# A minibinder against holo-[acyl-carrier-protein] synthase

A methionine lies on a β-sheet of holo-[acyl-carrier-protein] synthase from Alphaproteobacteria, offering a flexible, nonpolar side chain among isoleucine, valine and alanine neighbours. This surface is the target of a 66-residue minibinder.

Target sequence: MLLVCHINTSHQGRISVIIGIGIDLVECGRFLDWSAFKKQRIFTKKELEYADNDNANSERHLANFWAAREAFLKAIGTGFGDDIAFSDVSVAHNDAGRPELLITGGAKAALKELSGGNVNIHLSITDQSDYCAAMVVIETK

Starting binder: MVSLDLDYRENRDPRAKYKYSAVGRGSIVNKQGKIYEFSLELGSKDKDELKEFAKLVKKVQEQHAQ

Predicted structure:
Amino acid sequence: MLLVCHINTSHQGRISVIIGIGIDLVECGRFLDWSAFKKQRIFTKKELEYADNDNANSERHLANFWAAREAFLKAIGTGFGDDIAFSDVSVAHNDAGRPELLITGGAKAALKELSGGNVNIHLSITDQSDYCAAMVVIETK
Amino acid sequence: MVSLDLDYRENRDPRAKYKYSAVGRGSIVNKQGKIYEFSLELGSKDKDELKEFAKLVKKVQEQHAQ
Repeated sequence: MLLVCHINTSHQGRISVIIGIGIDLVECGRFLDWSAFKKQRIFTKKELEYADNDNANSERHLANFWAAREAFLKAIGTGFGDDIAFSDVSVAHNDAGRPELLITGGAKAALKELSGGNVNIHLSITDQSDYCAAMVVIETK
Repeated sequence: MVSLDLDYRENRDPRAKYKYSAVGRGSIVNKQGKIYEFSLELGSKDKDELKEFAKLVKKVQEQHAQ
């Protein structure tokens, strides 16, 4: 999937700069039949625990997490293996149960180089039938 | 308010990764009136699957607009 982004704002009184936008789509069954060992190489312990807590939808949750991670990487214009480990980008849930990106390690360093580090990261995740989609918007504060 | 304007294509090169693609531009206007614009390409070996992808993209655009 190819993603190119740019920004226009028309909000009166304030202008922010979009650093990047990323979108990714993943089959909900992408991780069906993966062993626990394979999943552990890609997903964080917290992500796996979250998915296992809703066992009937476990693979759907993992597909959502993967889509969010890939959308973030596209938003910053890089991928894994550019000093960014799988665990550097993960999905956490706030007290209201909404998904949010947790950015650490090499991913945090890459974001700081791109933006100076003072950004808002917006994440949306949805799924329907056999596919899930995630969208990430990164903009300056 | 969102928009997604895609041009659907068939790639006749047998070496292509995807037989079908949708290429175009999308936009989001959120509640604060801020405009986000982007371009994208979606690829699939199945034309119906590609249209499903476009529906999902619009769905996440709508969530960002809220």

The methionine is target M135, and the binder meets it from strand 2, strand 3 and helix 1. All structures and outcomes here are computed, not measured. Each step makes one or more replacements in the binder, working from the best design so far and comparing against it.

## Step 1: Q63Y

Binder Q63, in helix 1, grazes target S124, I125 and T126. With Q63Y, predicted binding gets worse. The variant cannot be placed reliably, but an aromatic ring may be too bulky here.

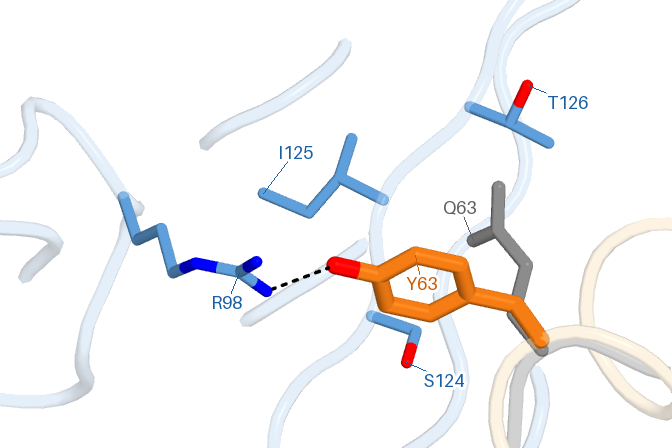
Q63Y near target S124, I125 and T126, with the old side chain gray, the new one orange and target residues blue. Dashes in these pictures mark polar contacts in a single prediction; the text goes by what most predictions agree on, which may be fewer bonds.

## Step 2: G43A

Binder G43, in strand 3, has no stable contact with the target. The computed change for G43A is a decrease in binding. No dependable structure emerges to explain the cost of the added methyl group.

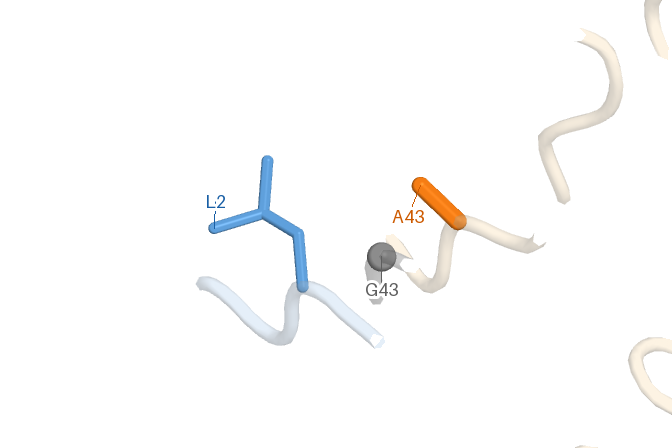
G43A beside target L2.

## Step 3: V60M/H64K

In binder helix 1, V60 rests on target A133 and M135. Binder H64 lies against target H122, L123, S124, M135 and V137, hydrogen-bonding to S124 and the M135 backbone. Under V60M/H64K, predicted affinity goes down. The arrangement is uncertain, and the loss cannot be assigned to either replacement from this step.

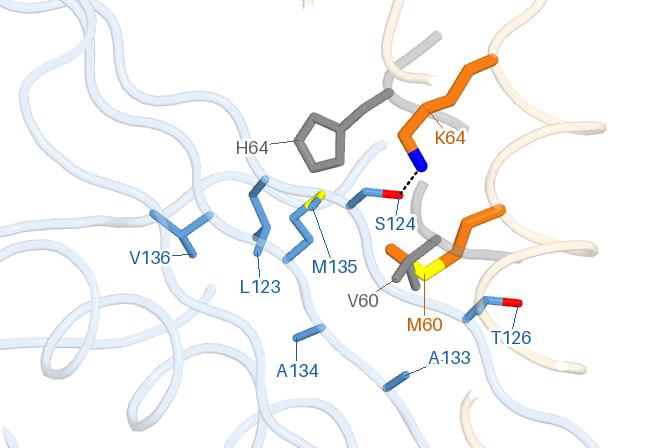
V60M/H64K with target S124, A133 and M135.

## Step 4: L56Y

Binder L56, in helix 1, nestles among target L25, D127, Q128 and Y131. L56Y is predicted to strongly disfavor complex formation. Its contacts are unresolved, though a space that suits leucine plausibly cannot hold a longer, rigid phenol.

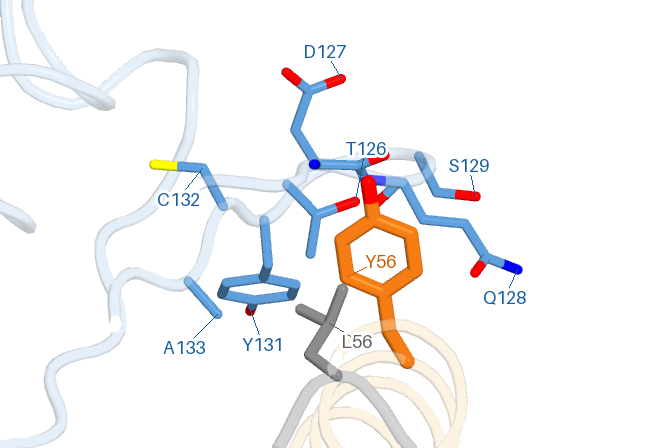
L56Y laid onto the earlier design's pose, with target D127, Q128 and Y131.

## Step 5: F38S

From strand 3, binder F38 covers target C5, I21, I23 and M135. With F38S, modelled binding moves sharply downward. The variant has no trustworthy placement; a small, polar serine presumably leaves this hydrophobic patch uncovered.

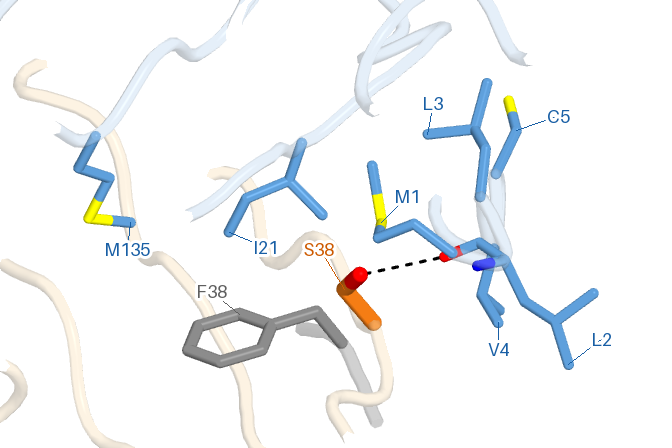
F38S with target C5, I21 and M135.

## Step 6: V60M

Binder V60, the helix residue over target A133 and M135, is now replaced alone. Carrying V60M, the binder is impaired in predicted binding. The geometry is unclear, but the helix may sit too close to the sheet for a longer side chain.

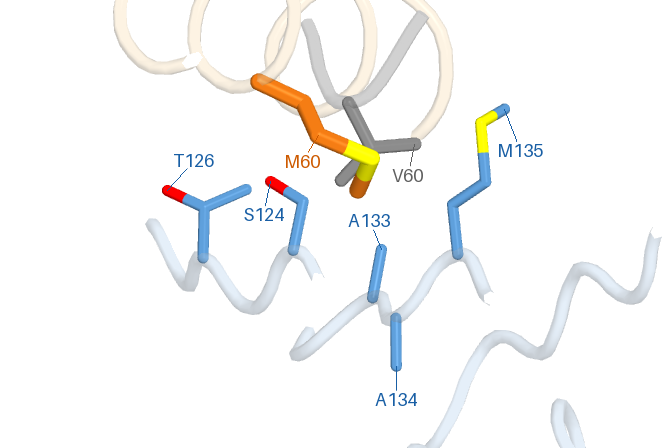
V60M facing target A133 and M135.

## Step 7: V57S

Binder V57, in helix 1, leans on target I23. With V57S, binding is expected to get worse. No reliable complex results, and the likely cost is the loss of a nonpolar partner for the isoleucine. The starting binder remains the best design so far.

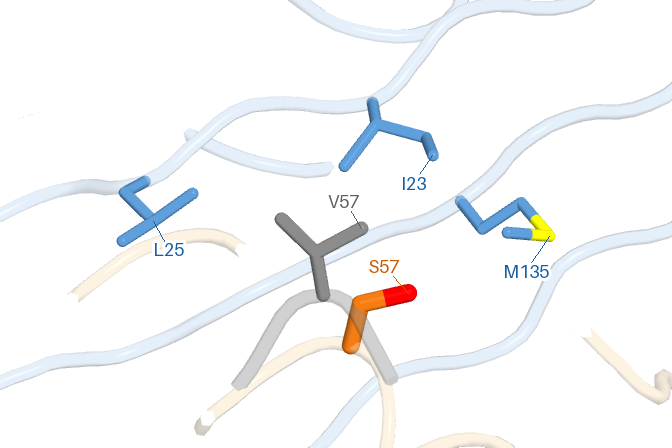
V57S near target I23 and L25.

## Step 8: Q61M

Binder Q61, in helix 1, only brushes target M135. The computed change for Q61M is an increase in binding, and the replacement is carried forward.

Binder M61 touches target M135 just as lightly, so direct contact explains little. Elsewhere, binder Y36 gains packing against target E139, and binder L56 trades target Q128 for C132 and A133. A less polar residue at the rim may help the helix settle.

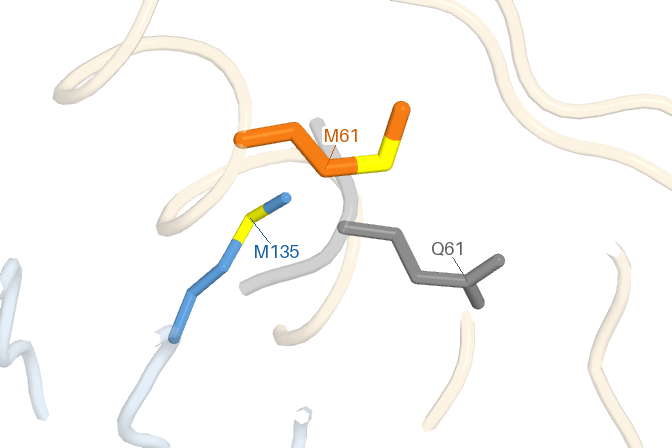
Q61M beside target M135.

## Step 9: G43A/F53N

Binder G43 in strand 3 lacks a steady partner, while F53 in helix 1 lies on target L25 and Y131. Under G43A/F53N, predicted affinity goes up, and both replacements are kept.

Binder A43 packs against target L2 and forms a backbone hydrogen bond with it, and binder Y18 also reaches L2. Binder N53 retains the phenylalanine's partners and adds target M1. The target's N-terminus thus appears better held, although binder E49 sits near the like-charged target E27. G43A alone hurt the starting binder, so context seems to matter, and neither replacement earns sole credit.

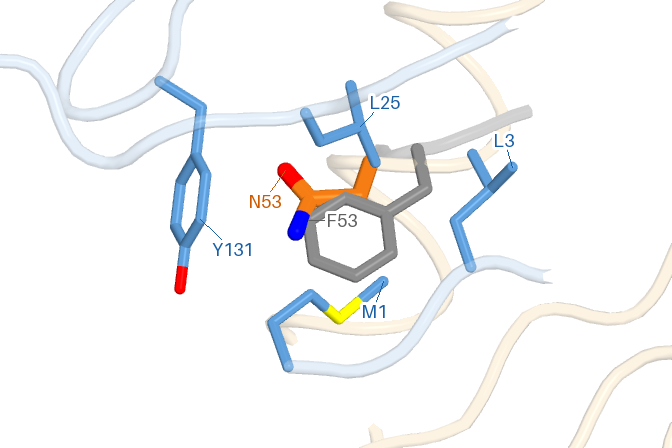
F53N with target M1, L25 and Y131.

## Step 10: E37K

Binder E37, in strand 3, rests against target H11. E37K is predicted to strongly disfavor complex formation. Binder K37 contacts target S10 and makes a backbone hydrogen bond with N8, but binder F38 loses target I21, I23 and M135. The charge reversal seems to shift the strand at the expense of hydrophobic packing.

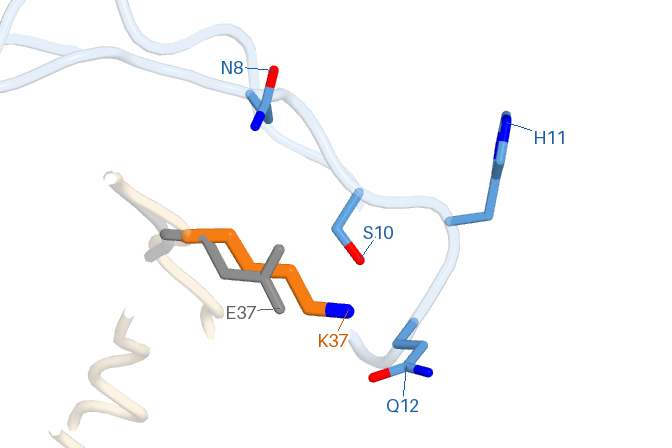
E37K with target N8, S10 and H11.

## Step 11: I35E/N53L

Binder I35 in strand 3 skims target H11, Q12 and I18, while binder N53 in the helix meets target M1, L25 and Y131. With I35E/N53L, modelled binding moves downward. Binder L53 keeps the same partners, and E35 only grazes target S10. These contacts do not reveal which replacement is responsible.

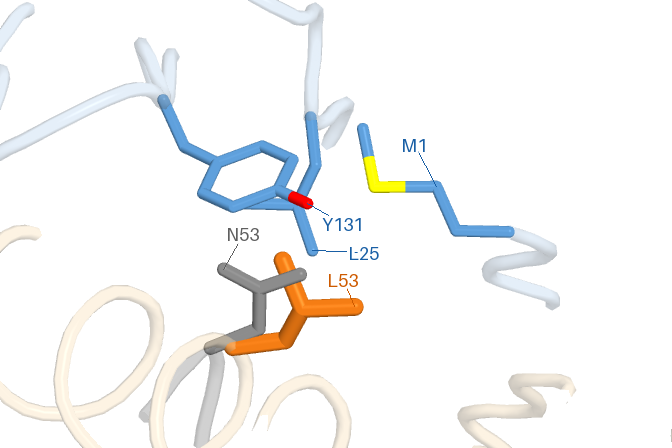
N53L with target M1, L25 and Y131.

## Step 12: Y36N

Binder Y36, in strand 3, lies across target I18, V137 and E139 and hydrogen-bonds to the glutamate. Carrying Y36N, the binder is expected to bind less well. Only the contact with target I18 survives, probably because asparagine is too short to span the same surface.

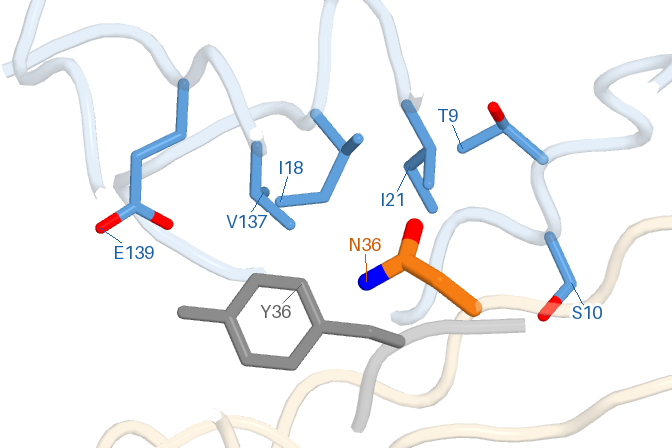
Y36N with target I18, V137 and E139.

## Step 13: E41D

Binder E41, in strand 3, shares a backbone hydrogen bond with target V4. With E41D, predicted binding gets far worse. Binder D41 scarcely reaches V4, and new packing of binder K34 on target E139 and binder M61 on target M135 does not compensate. Aspartate keeps the charge but is a poorer strand former, which may undo the pairing.

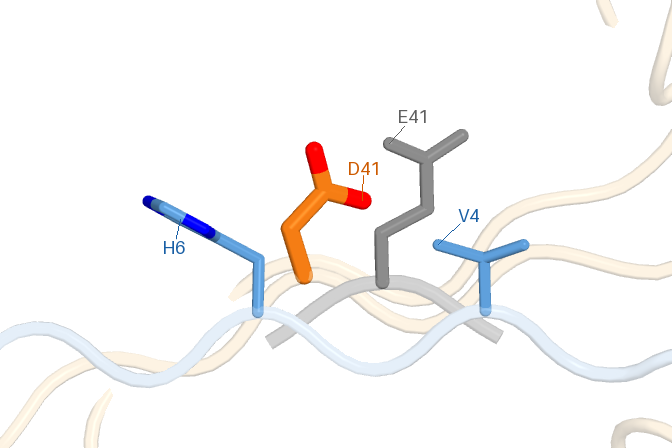
E41D near target V4 and H6.

## Step 14: M61Q

Binder M61, in light contact with target M135, returns to glutamine. The computed change for M61Q is a large decrease in binding. The binder's placement becomes uncertain. This agrees with step 8, although so marginal a contact does not explain the size of the effect.

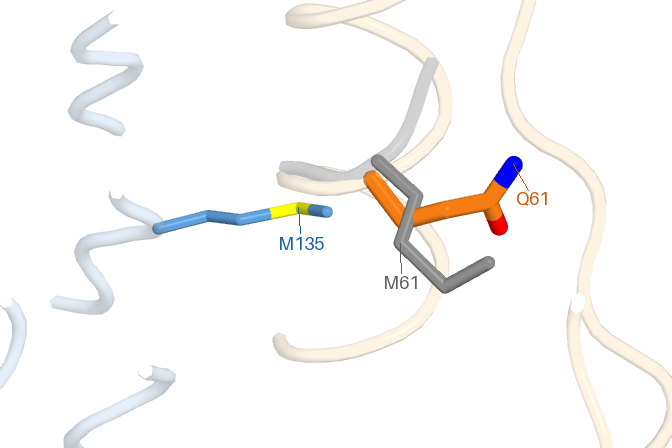
M61Q beside target M135.

## Step 15: V57N

Binder V57 now touches both I23 and L25 of the target. Under V57N, predicted affinity goes down steeply. No dependable structure is available, but serine and asparagine both fare poorly, suggesting that this helix position needs a nonpolar side chain.

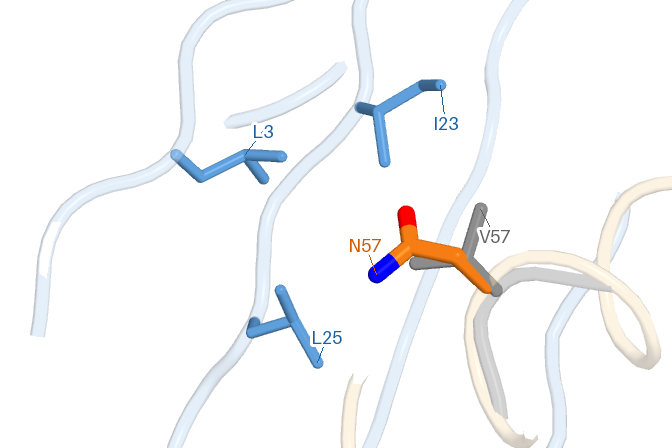
V57N with target L3, I23 and L25.

## Step 16: H64M

Near the end of the helix, binder H64 now contacts target H122, M135 and V137, and its backbone hydrogen-bonds to target S124. H64M is predicted to strongly favor complex formation and is carried forward.

Binder M64 preserves these interactions and adds packing on target L123, S124 and V136. A flexible thioether chain probably follows the sheet more closely than a rigid, polar imidazole.

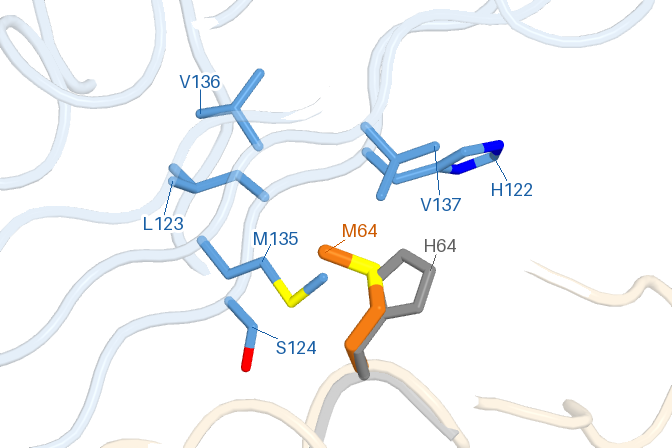
H64M with target H122, S124, M135 and V137.

## Step 17: A43M

Binder A43, in strand 3, holds target L2 through packing and a backbone hydrogen bond. With A43M, modelled binding stays about level, and alanine is retained. Binder M43 makes the same kinds of contact with target V4 instead, apparently an even exchange.

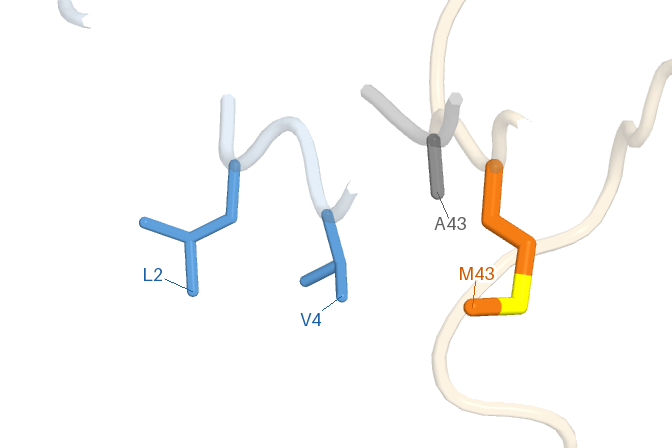
A43M with target L2 and V4.

## What this target wants from a binder

The best design overall carries G43A/F53N/Q61M/H64M. It is predicted to bind far better than the starting binder, with a confidently modelled interface.

Final binder: MVSLDLDYRENRDPRAKYKYSAVGRGSIVNKQGKIYEFSLELASKDKDELKENAKLVKKVMEQMAQ

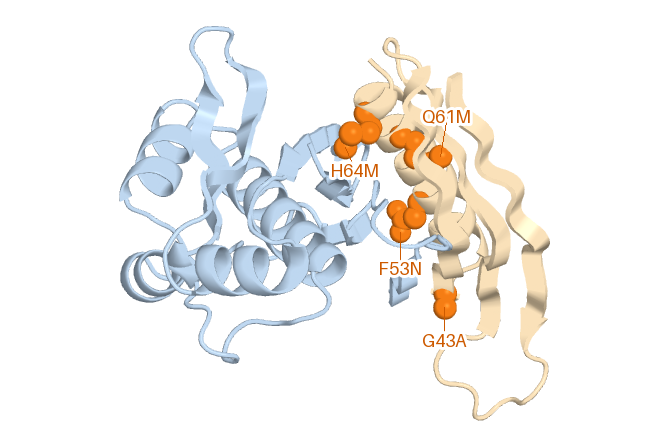
The final complex, with the target pale blue, the binder pale orange and side chains that differ from the start as orange spheres.

Along the binder helix, the predictions favor nonpolar side chains matched in size to the target sheet: leucine at 56, valine at 57 and 60, and methionine at 61 and 64. They disfavor the larger residues tried at 56, 60 and 63, and polar residues at 57 and 61. Asparagine at 53 is supported in combination with alanine at 43.

Along binder strand 3, they favor backbone pairing of S39, E41 and A43 with target H6, V4 and L2. Two aromatic residues accompany it: binder F38 over the hydrophobic patch beside target M135, and binder Y36 reaching target E139. The replacements to avoid, by these predictions, are small polar residues at 36 or 38, lysine at 37 and aspartate at 41.